# Designing a minibinder against a Leptotrichia MORN repeat protein

The target is a MORN repeat protein from Leptotrichia trevisanii, or possibly one domain of it. The site spans a run of β-strands and their neighbouring loops. All structures and binding effects here are computed, not measured, and may be mistaken.

Target sequence: MSVIQDYSTKDKMNYIMDGESTAYDKKGQIMGILNYKDGKLTGLEQKLFKNGKLKYDFISASEKPVRDIKAMDFYVEYFDNSEQKKLDCKELASNNWRCKEYSKNGKFKREFDSPTFSEAKDWSFGINVLLGILNILF

Starting binder, 78 residues: MSDPNDYDLRITITPTGDDRAKIQAEVEDPDGNVFILDIDGLFKVTDPTDDDEVERSARRNVLKALLDFQRAIIKYLA

A model of the two together, with the target as the first chain:
């Protein structure tokens, strides 16, 4: 294993992610577009793709525990391999969310509010646990 | 999660502005999965007191930023 680096400046510098960053799989399919400001994702729009199609489009949650911070402007999830929205959420005042849920054929299923801080734990915690399990399996 | 030292990295840094650069990295994880990263960012001079120490520190920071990016993507994918 080796790291090959091509430095184009002579100055010694710290690198800080700032701006748009894009990741691709080995087939060249886009995996994600992450927006950074001063090295951080929080408060900026992120897009994650599965099999080259948009899967999640959201404003990043803080790195703090979910119960302490719920500062997302919107969150959209699509069905796999589809342009059809599955879940479309917007932040209400007072750290609450209003979500609309749809079926695969686009039929409106229901509208519900995200829970308070205690209930928001289950929403965000479930997503983080799922991603952690997938990372272990891969 | 795997240790960051278990990843194989090929990194190219290209200036794109006064204090800006693009990093292109080919990242291979221990299982042989390959990712291609195209990252925009800032190079800032902080404190050049020891050339060898500063260069080592710059390389470490760039590598950490790339691995943090890669971990952030994995954290949010289903």
């Amino acid at each position: 294993m080796s790291v090959i680096q091509d430095y184009s400046t002579k100055d010694k510098m710290n690198y800080i992610m700032d701006g748009e960053s894009t990741a691709y799989d080995k087939k060249g399919q886009i995996m994600g577009i992450l927006n950074y400001k001063d090295g951080k994702l929080t408060g900026l729009e992120q897009k994650l793709f599965k099999n080259g199609k948009l899967k999640y489009d959201f404003i990043s949650a803080s790195e703090k525990p979910v119960r302490d911070i719920k500062a997302m402007d919107f969150y959209v999830e699509y069905f796999d391999n589809s342009e059809q929205k599955k879940l479309d959420c917007k932040e209400l005042a007072s750290n609450n969310w209003r979500c609309k849920e749809y079926s695969k054929n686009g039929k409106f299923k229901r509208e519900f509010d995200s829970p308070t801080f205690s209930e928001a734990k289950d929403w965000s915690f479930g997503i983080n646990v799922l991603l952690g399990i997938l990372n272990i399996l891969f | 999660m795997s240790d960051p030292n278990d990843y194989d990295l090929r990194i190219t840094i290209t200036p794109t502005g006064d204090d800006r650069a693009k990093i292109q990295a080919e990242v291979e994880d221990p299982d042989g999965n390959v990712f291609i990263l195209d990252i925009d960012g800032l190079f800032k001079v902080t404190d050049p007191t020891d050339d060898d120490e500063v260069e080592r520190s710059a390389r470490r920071n760039v590598l950490k930023a790339l691995l943090d990016f890669q971990r952030a993507i994995i954290k949010y994918l289903a």

The binder's third strand, V34 to K44, forms backbone hydrogen bonds with the target between N14 and K26. Binder I23 and F43 rest against target Y15, while F69 on the binder's helix covers target S21, T22, A23 and L34. Each design is built on the current lead, initially this sequence.

## The pairing strand and its neighbours

When F43P, K44N and V45L are introduced, the predicted complex is weaker. In the lead, these positions contact target Y15, N14 and M13, respectively; the variant has no reliable placement. Proline may both remove aromatic packing and distort the strand, though its effect is not isolated.

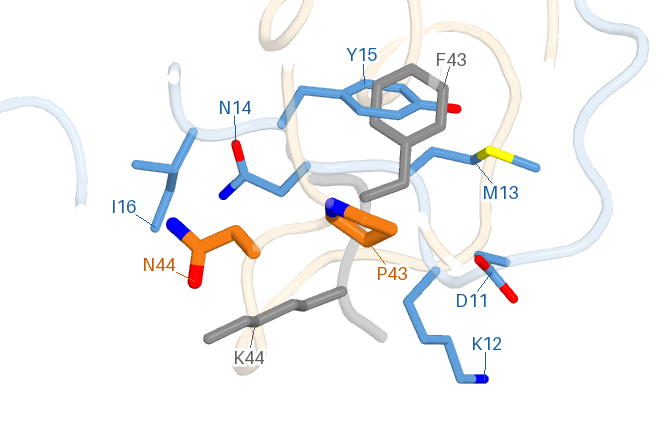
K44N and F43P near target M13, N14 and Y15, with old side chains in gray, new ones in orange and target residues in blue. Dashes in these pictures mark polar contacts in a single prediction; the discussion ignores those that don't recur across predictions.

The next change is I39W with F43I, and the modelled hold is far looser. Binder I39 originally fits against target M17 and S21, and F43 against target Y15. No dependable pose emerges, perhaps because one side chain outgrows its space while the other loses its ring.

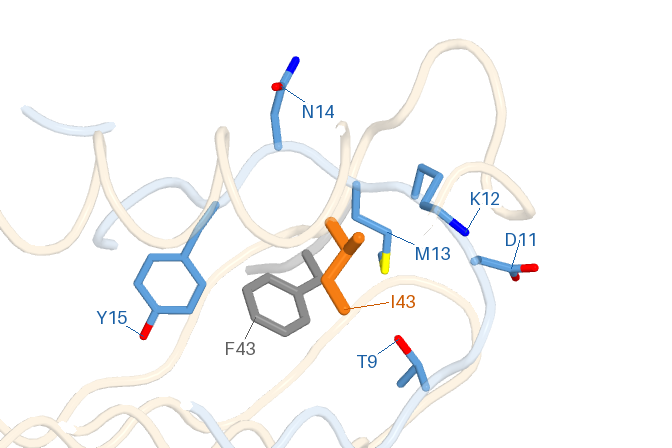
F43I overlaid on the lead's pose, near target M13, N14 and Y15.

If I23R and K75F were made, binding would probably be compromised. Binder K75 has no stable target partner, whereas I23 lies against target Y15. The variant's position is uncertain, but a charge in place of that nonpolar contact is a plausible cost.

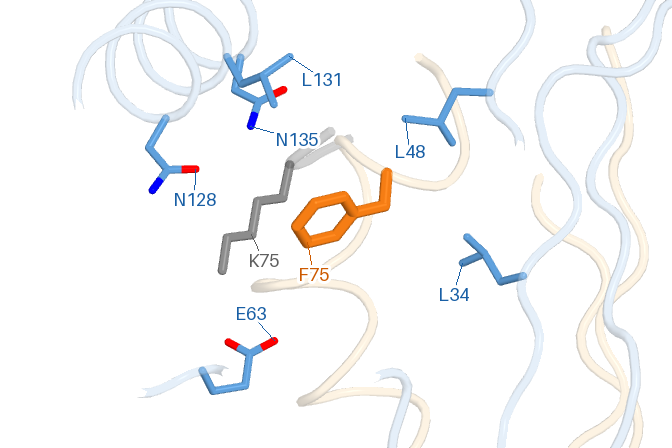
K75F overlaid on the lead's pose, near target L34, L48 and L131.

## The helix and the strand beside it

The design with M1Q and A65E is predicted to be on par with the current lead, and is not kept. The binder shifts, its first residue trading target N135 for F138. Binder E65 packs against target M17, which alanine only grazed, and binder Q70 reaches target L137, without net benefit.

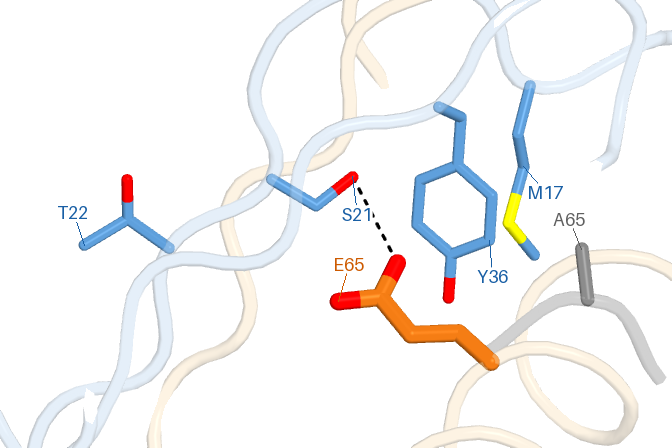
A65E near target M17, S21 and Y36, with the old binder overlaid on the new pose.

With D8N and A65R, the computed complex is much weaker. Binder D8 has no regular target contact, and A65 just brushes target M17. Arginine may fit poorly there, but no trustworthy pose is available to confirm it.

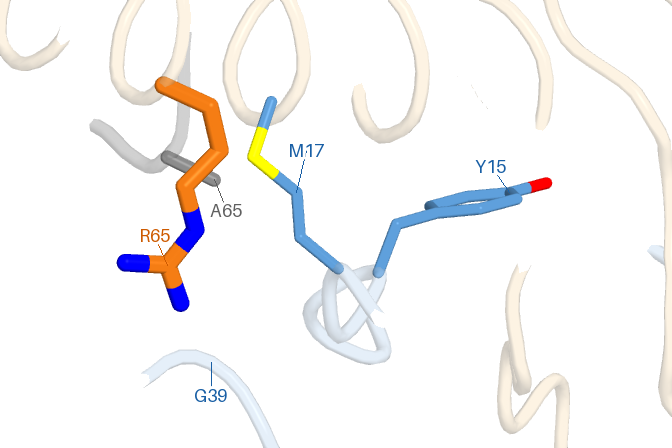
A65R near target Y15, M17 and G39.

Combining I36P, K44E and A65S leaves the predicted hold far looser. In the lead, binder I36 and K44 pair with the backbones of target Y24 and N14, and A65 borders target M17. The variant cannot be placed reliably; proline disrupting the pairing strand is one likely contributor.

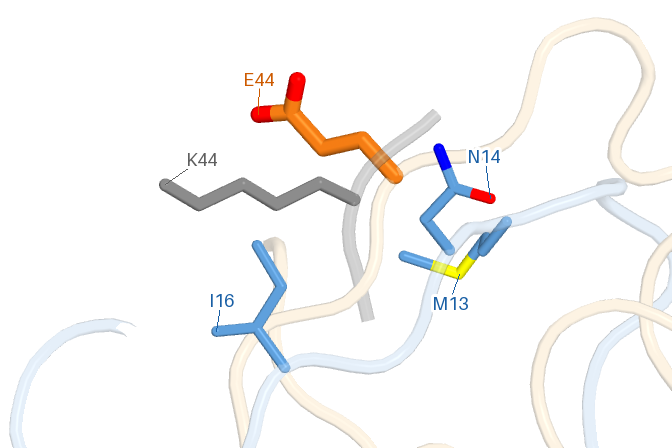
K44E overlaid on the lead's pose, near target M13, N14 and I16.

Making A21E and K44R would be expected to impair binding. In the shifted pose, binder position 21 loses its backbone hydrogen bond to target Y15. Binder R44 no longer pairs with target N14 and only skims target K12 and M13. Side-chain substitutions can thus cost main-chain bonds.

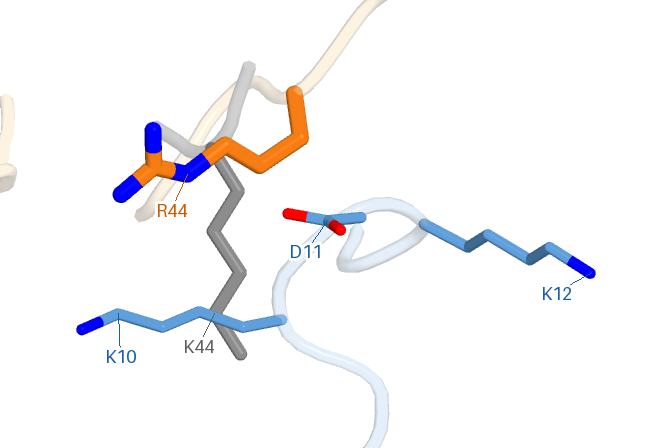
K44R near target K10, D11 and K12, with the old binder overlaid on the new pose.

The V62A and A72K design is modelled as level with the current lead, which stays. Binder position 62 has no steady target contact either way. As the pose moves, position 72 swaps a marginal contact with target L34 for equally marginal ones with target L41 and L48.

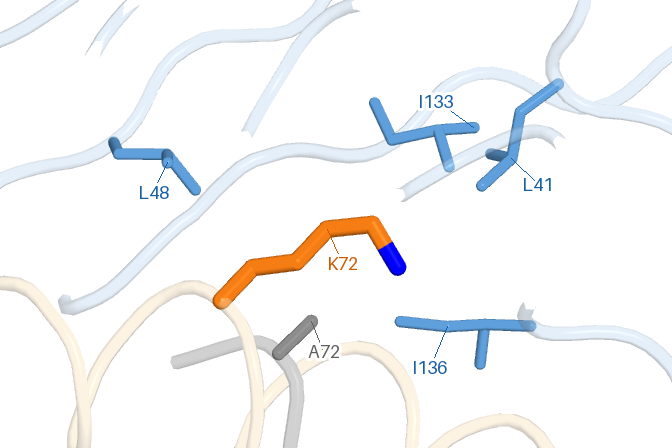
A72K near target L41 and L48, with the old binder overlaid on the new pose.

## Around target Y15 and the N-terminal segment

When F43I, N61Q and I74Q are introduced, the predicted complex is weaker. Binder I43 still meets target Y15 and Q61 now packs there too, while Q74 loses a faint contact with target L131. The shifted binder also gains packing on target G19 and I16, so the contacts do not readily explain the decline.

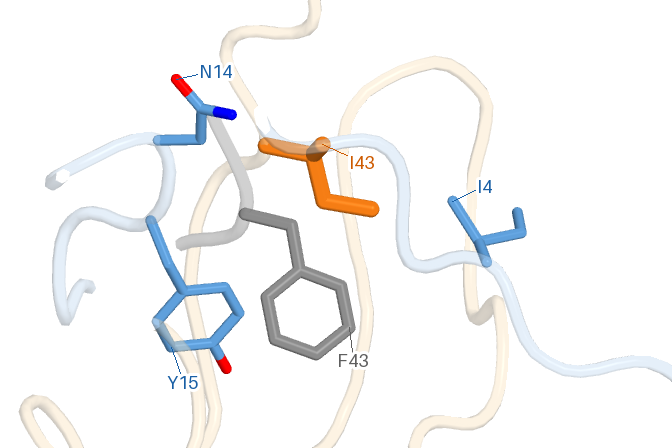
F43I near target I4, N14 and Y15, with the old binder overlaid on the new pose.

With D8E, I13V and I36Y, the computed hold is neither tighter nor looser, and the lead stands. Binder E8 grazes target I4, and V13 packs against target Y7 and pairs with target S8. Binder Y36 gives up the backbone bond to target Y24 for packing on D25 and K26, while binder I39 slides from target M17 to A23. Gains and losses may cancel.

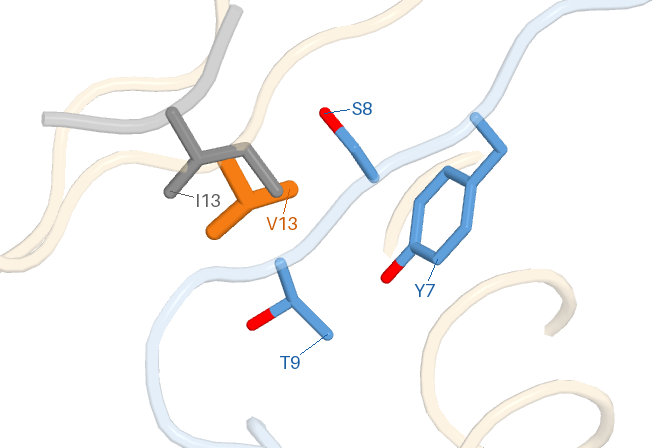
I13V near target Y7, S8 and T9, with the old binder overlaid on the new pose.

If I39F and F43N were made, binding would be expected to suffer. No reliable pose results. Small, polar asparagine probably cannot replace the ring against target Y15, and phenylalanine may crowd target M17 and S21.

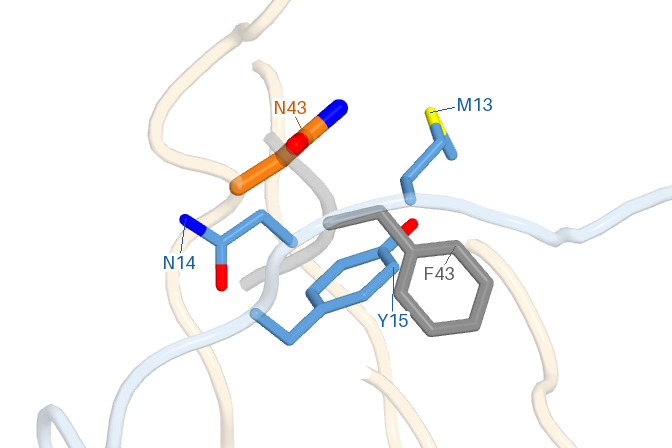
F43N near target M13, N14 and Y15.

The design carrying D8L, V54N and R59Y is predicted to be far looser than the current lead. Of the original residues, only V54 steadily touches the target, at K12. Making that contact polar may hurt, but without a credible pose the cause remains open.

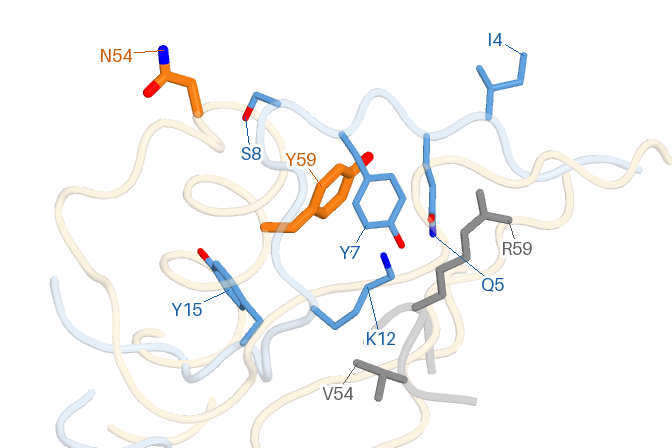
R59Y and V54N overlaid on the lead's pose, near target Y7, K12 and Y15.

Introducing P15E and I39K makes the modelled complex much weaker. Binder P15 has no lasting target contact, while I39 sits against target M17 and S21. The variant's placement is unresolved. Alongside the tryptophan and phenylalanine designs, this suggests that position 39 suits a compact nonpolar residue, although it never changes alone.

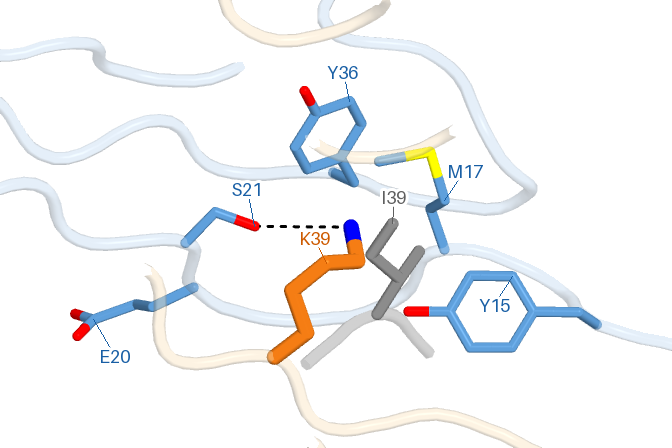
I39K near target Y15, M17 and S21.

## The target's D18 turn and sheet face

The change to R20V, S57P and L77R greatly loosens the predicted hold. Valine cannot keep binder R20's salt bridge to target D18, and proline may disturb the helix near target N14. Arginine brings charge where L77 brushed target M31 and F49. With no dependable pose, any of these could contribute.

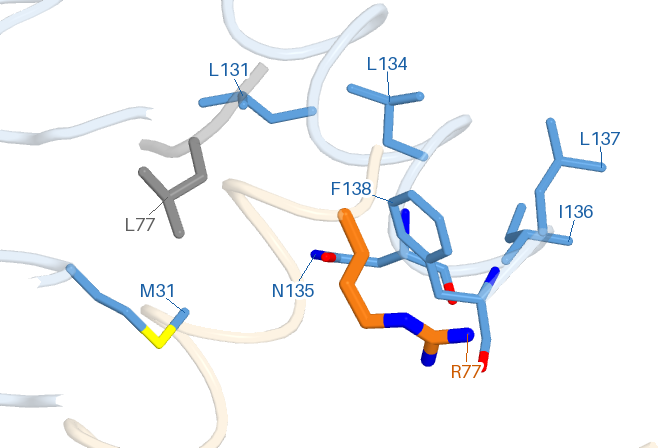
L77R overlaid on the lead's pose, near target M31, L131 and L134.

Making I23W, L66Y and F69Y would be expected to weaken binding. Binder W23 stays against target Y15, and Y66 finds no stable partner. Binder Y69 adds hydrogen bonds to target S21, T22, G32 and L34, and the shift brings binder Y76 onto target Y56. These richer contacts do not account for the result; burying a hydroxyl or fitting tryptophan may carry a cost.

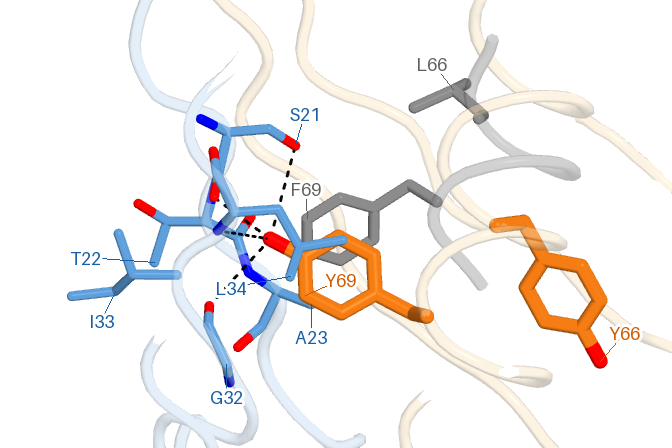
F69Y and L66Y near target S21, T22, G32 and L34, with the old binder overlaid on the new pose.

The D31N, G41E and A58R design is computed to be much looser than the current lead. Originally, binder G41 bonds through its backbone to target Y15, A58 skims target Y7, and D31 has no steady partner. The variant has no convincing placement, possibly because the glycine site lacks room for glutamate.

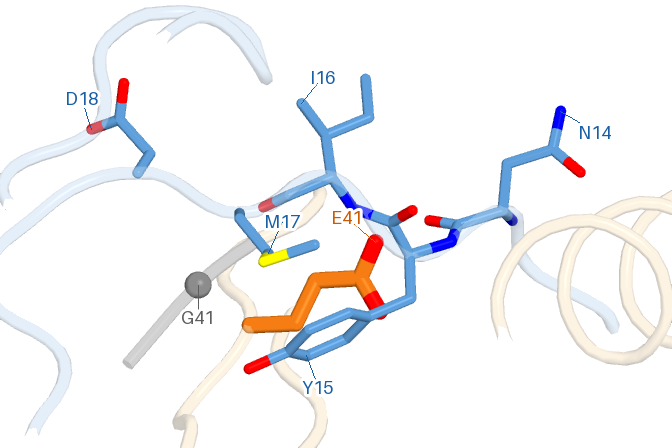
G41E overlaid on the lead's pose, near target Y15, I16, M17 and D18.

When F35Y and E55M are introduced, the predicted complex is tighter, and this design becomes the current lead. Binder Y35 keeps the aromatic contact with target M31, while position 55 has no stable target contact before or after. The pose adjusts and binder D40 gains packing on target G19. These modest differences do not reveal which substitution helps.

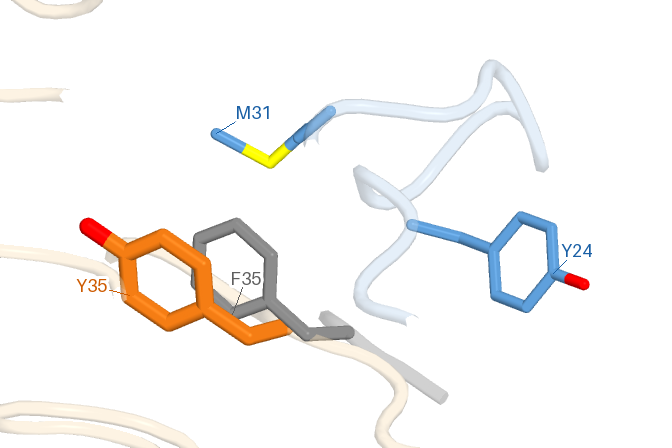
F35Y near target Y24 and M31.

Adding L42N, E53D and F69M to this lead makes the modelled hold far looser. Binder N42 keeps its backbone bond to target I16 but loses packing on D18. Binder D53 merely grazes target K12, where glutamate lay against M13. Binder M69 retains only target A23 and L34 from the ring's broad footprint. Contacts with target K26 and N14 also vanish as the binder moves, suggesting a cumulative loss.

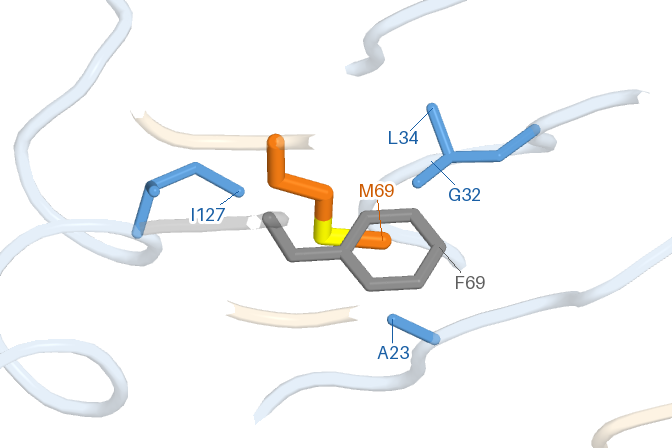
F69M near target A23, G32 and L34, with the old binder overlaid on the new pose.

With N61S, A65F and Y76F made, binding is predicted to improve, and all three are kept. Binder S61 preserves the hydrogen bond to target Y15's backbone but leaves target M17. Binder F65 extends from target M17 across S21, T22, A23, L34 and Y36, as binder F69 moves over to target M31 and L48. Binder F76, unlike the lead's tyrosine, settles against target L48, Y56, F58 and Y75, with a backbone hydrogen bond to Y56. Broader nonpolar coverage plausibly explains the gain, though no single substitution can be credited.

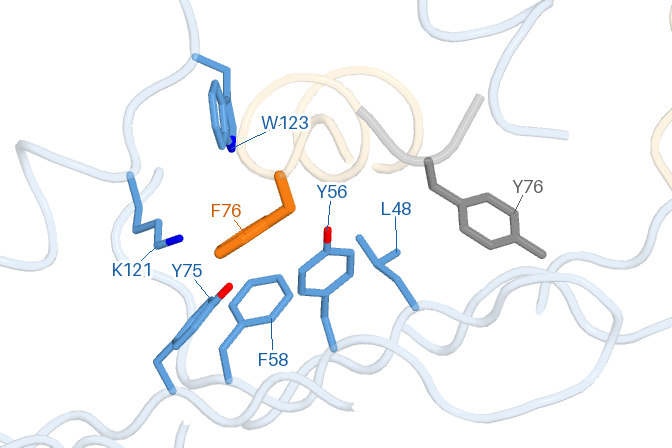
Y76F near target L48, Y56, F58 and Y75, with the old binder overlaid on the new pose.

## The whole interface

The best design carries F35Y, E55M, N61S, A65F and Y76F. It is predicted to bind far better than the start, with a confidently modelled interface.

Final sequence: MSDPNDYDLRITITPTGDDRAKIQAEVEDPDGNVYILDIDGLFKVTDPTDDDEVMRSARRSVLKFLLDFQRAIIKFLA

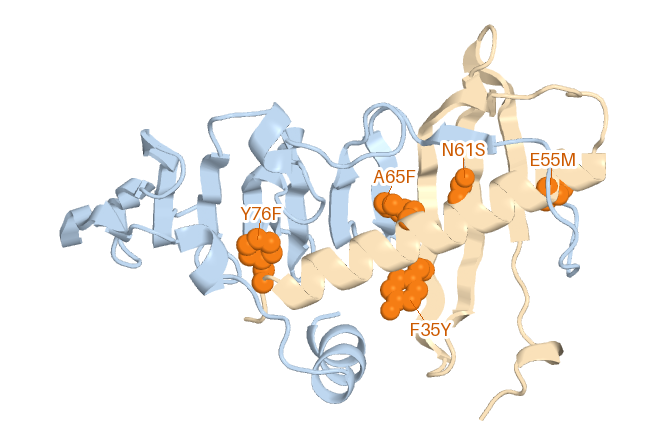
The final complex, with the target in pale blue, the binder in pale orange and side chains that differ from the start as orange spheres.

The predictions favor an intact binder strand from I36 to K44, paired with the target backbone. They favor nonpolar I23 and aromatic F43 against target Y15, compact I39 beside target M17, glycine at 41, and R20 and L42 at target D18. Binder Y35 supplies a ring for target M31.

Along the binder's helix and the following loop, they favor small hydrogen-bonding residues at 57 and 61, and phenylalanines at 65, 69 and 76 covering the target's sheet. Because the substitutions come in groups, these preferences are inferences. The predictions argue against proline in the pairing strand or helix, charge at binder positions 21, 23, 39 or 41, extra bulk at 39, and loss of the rings at 43 or 69.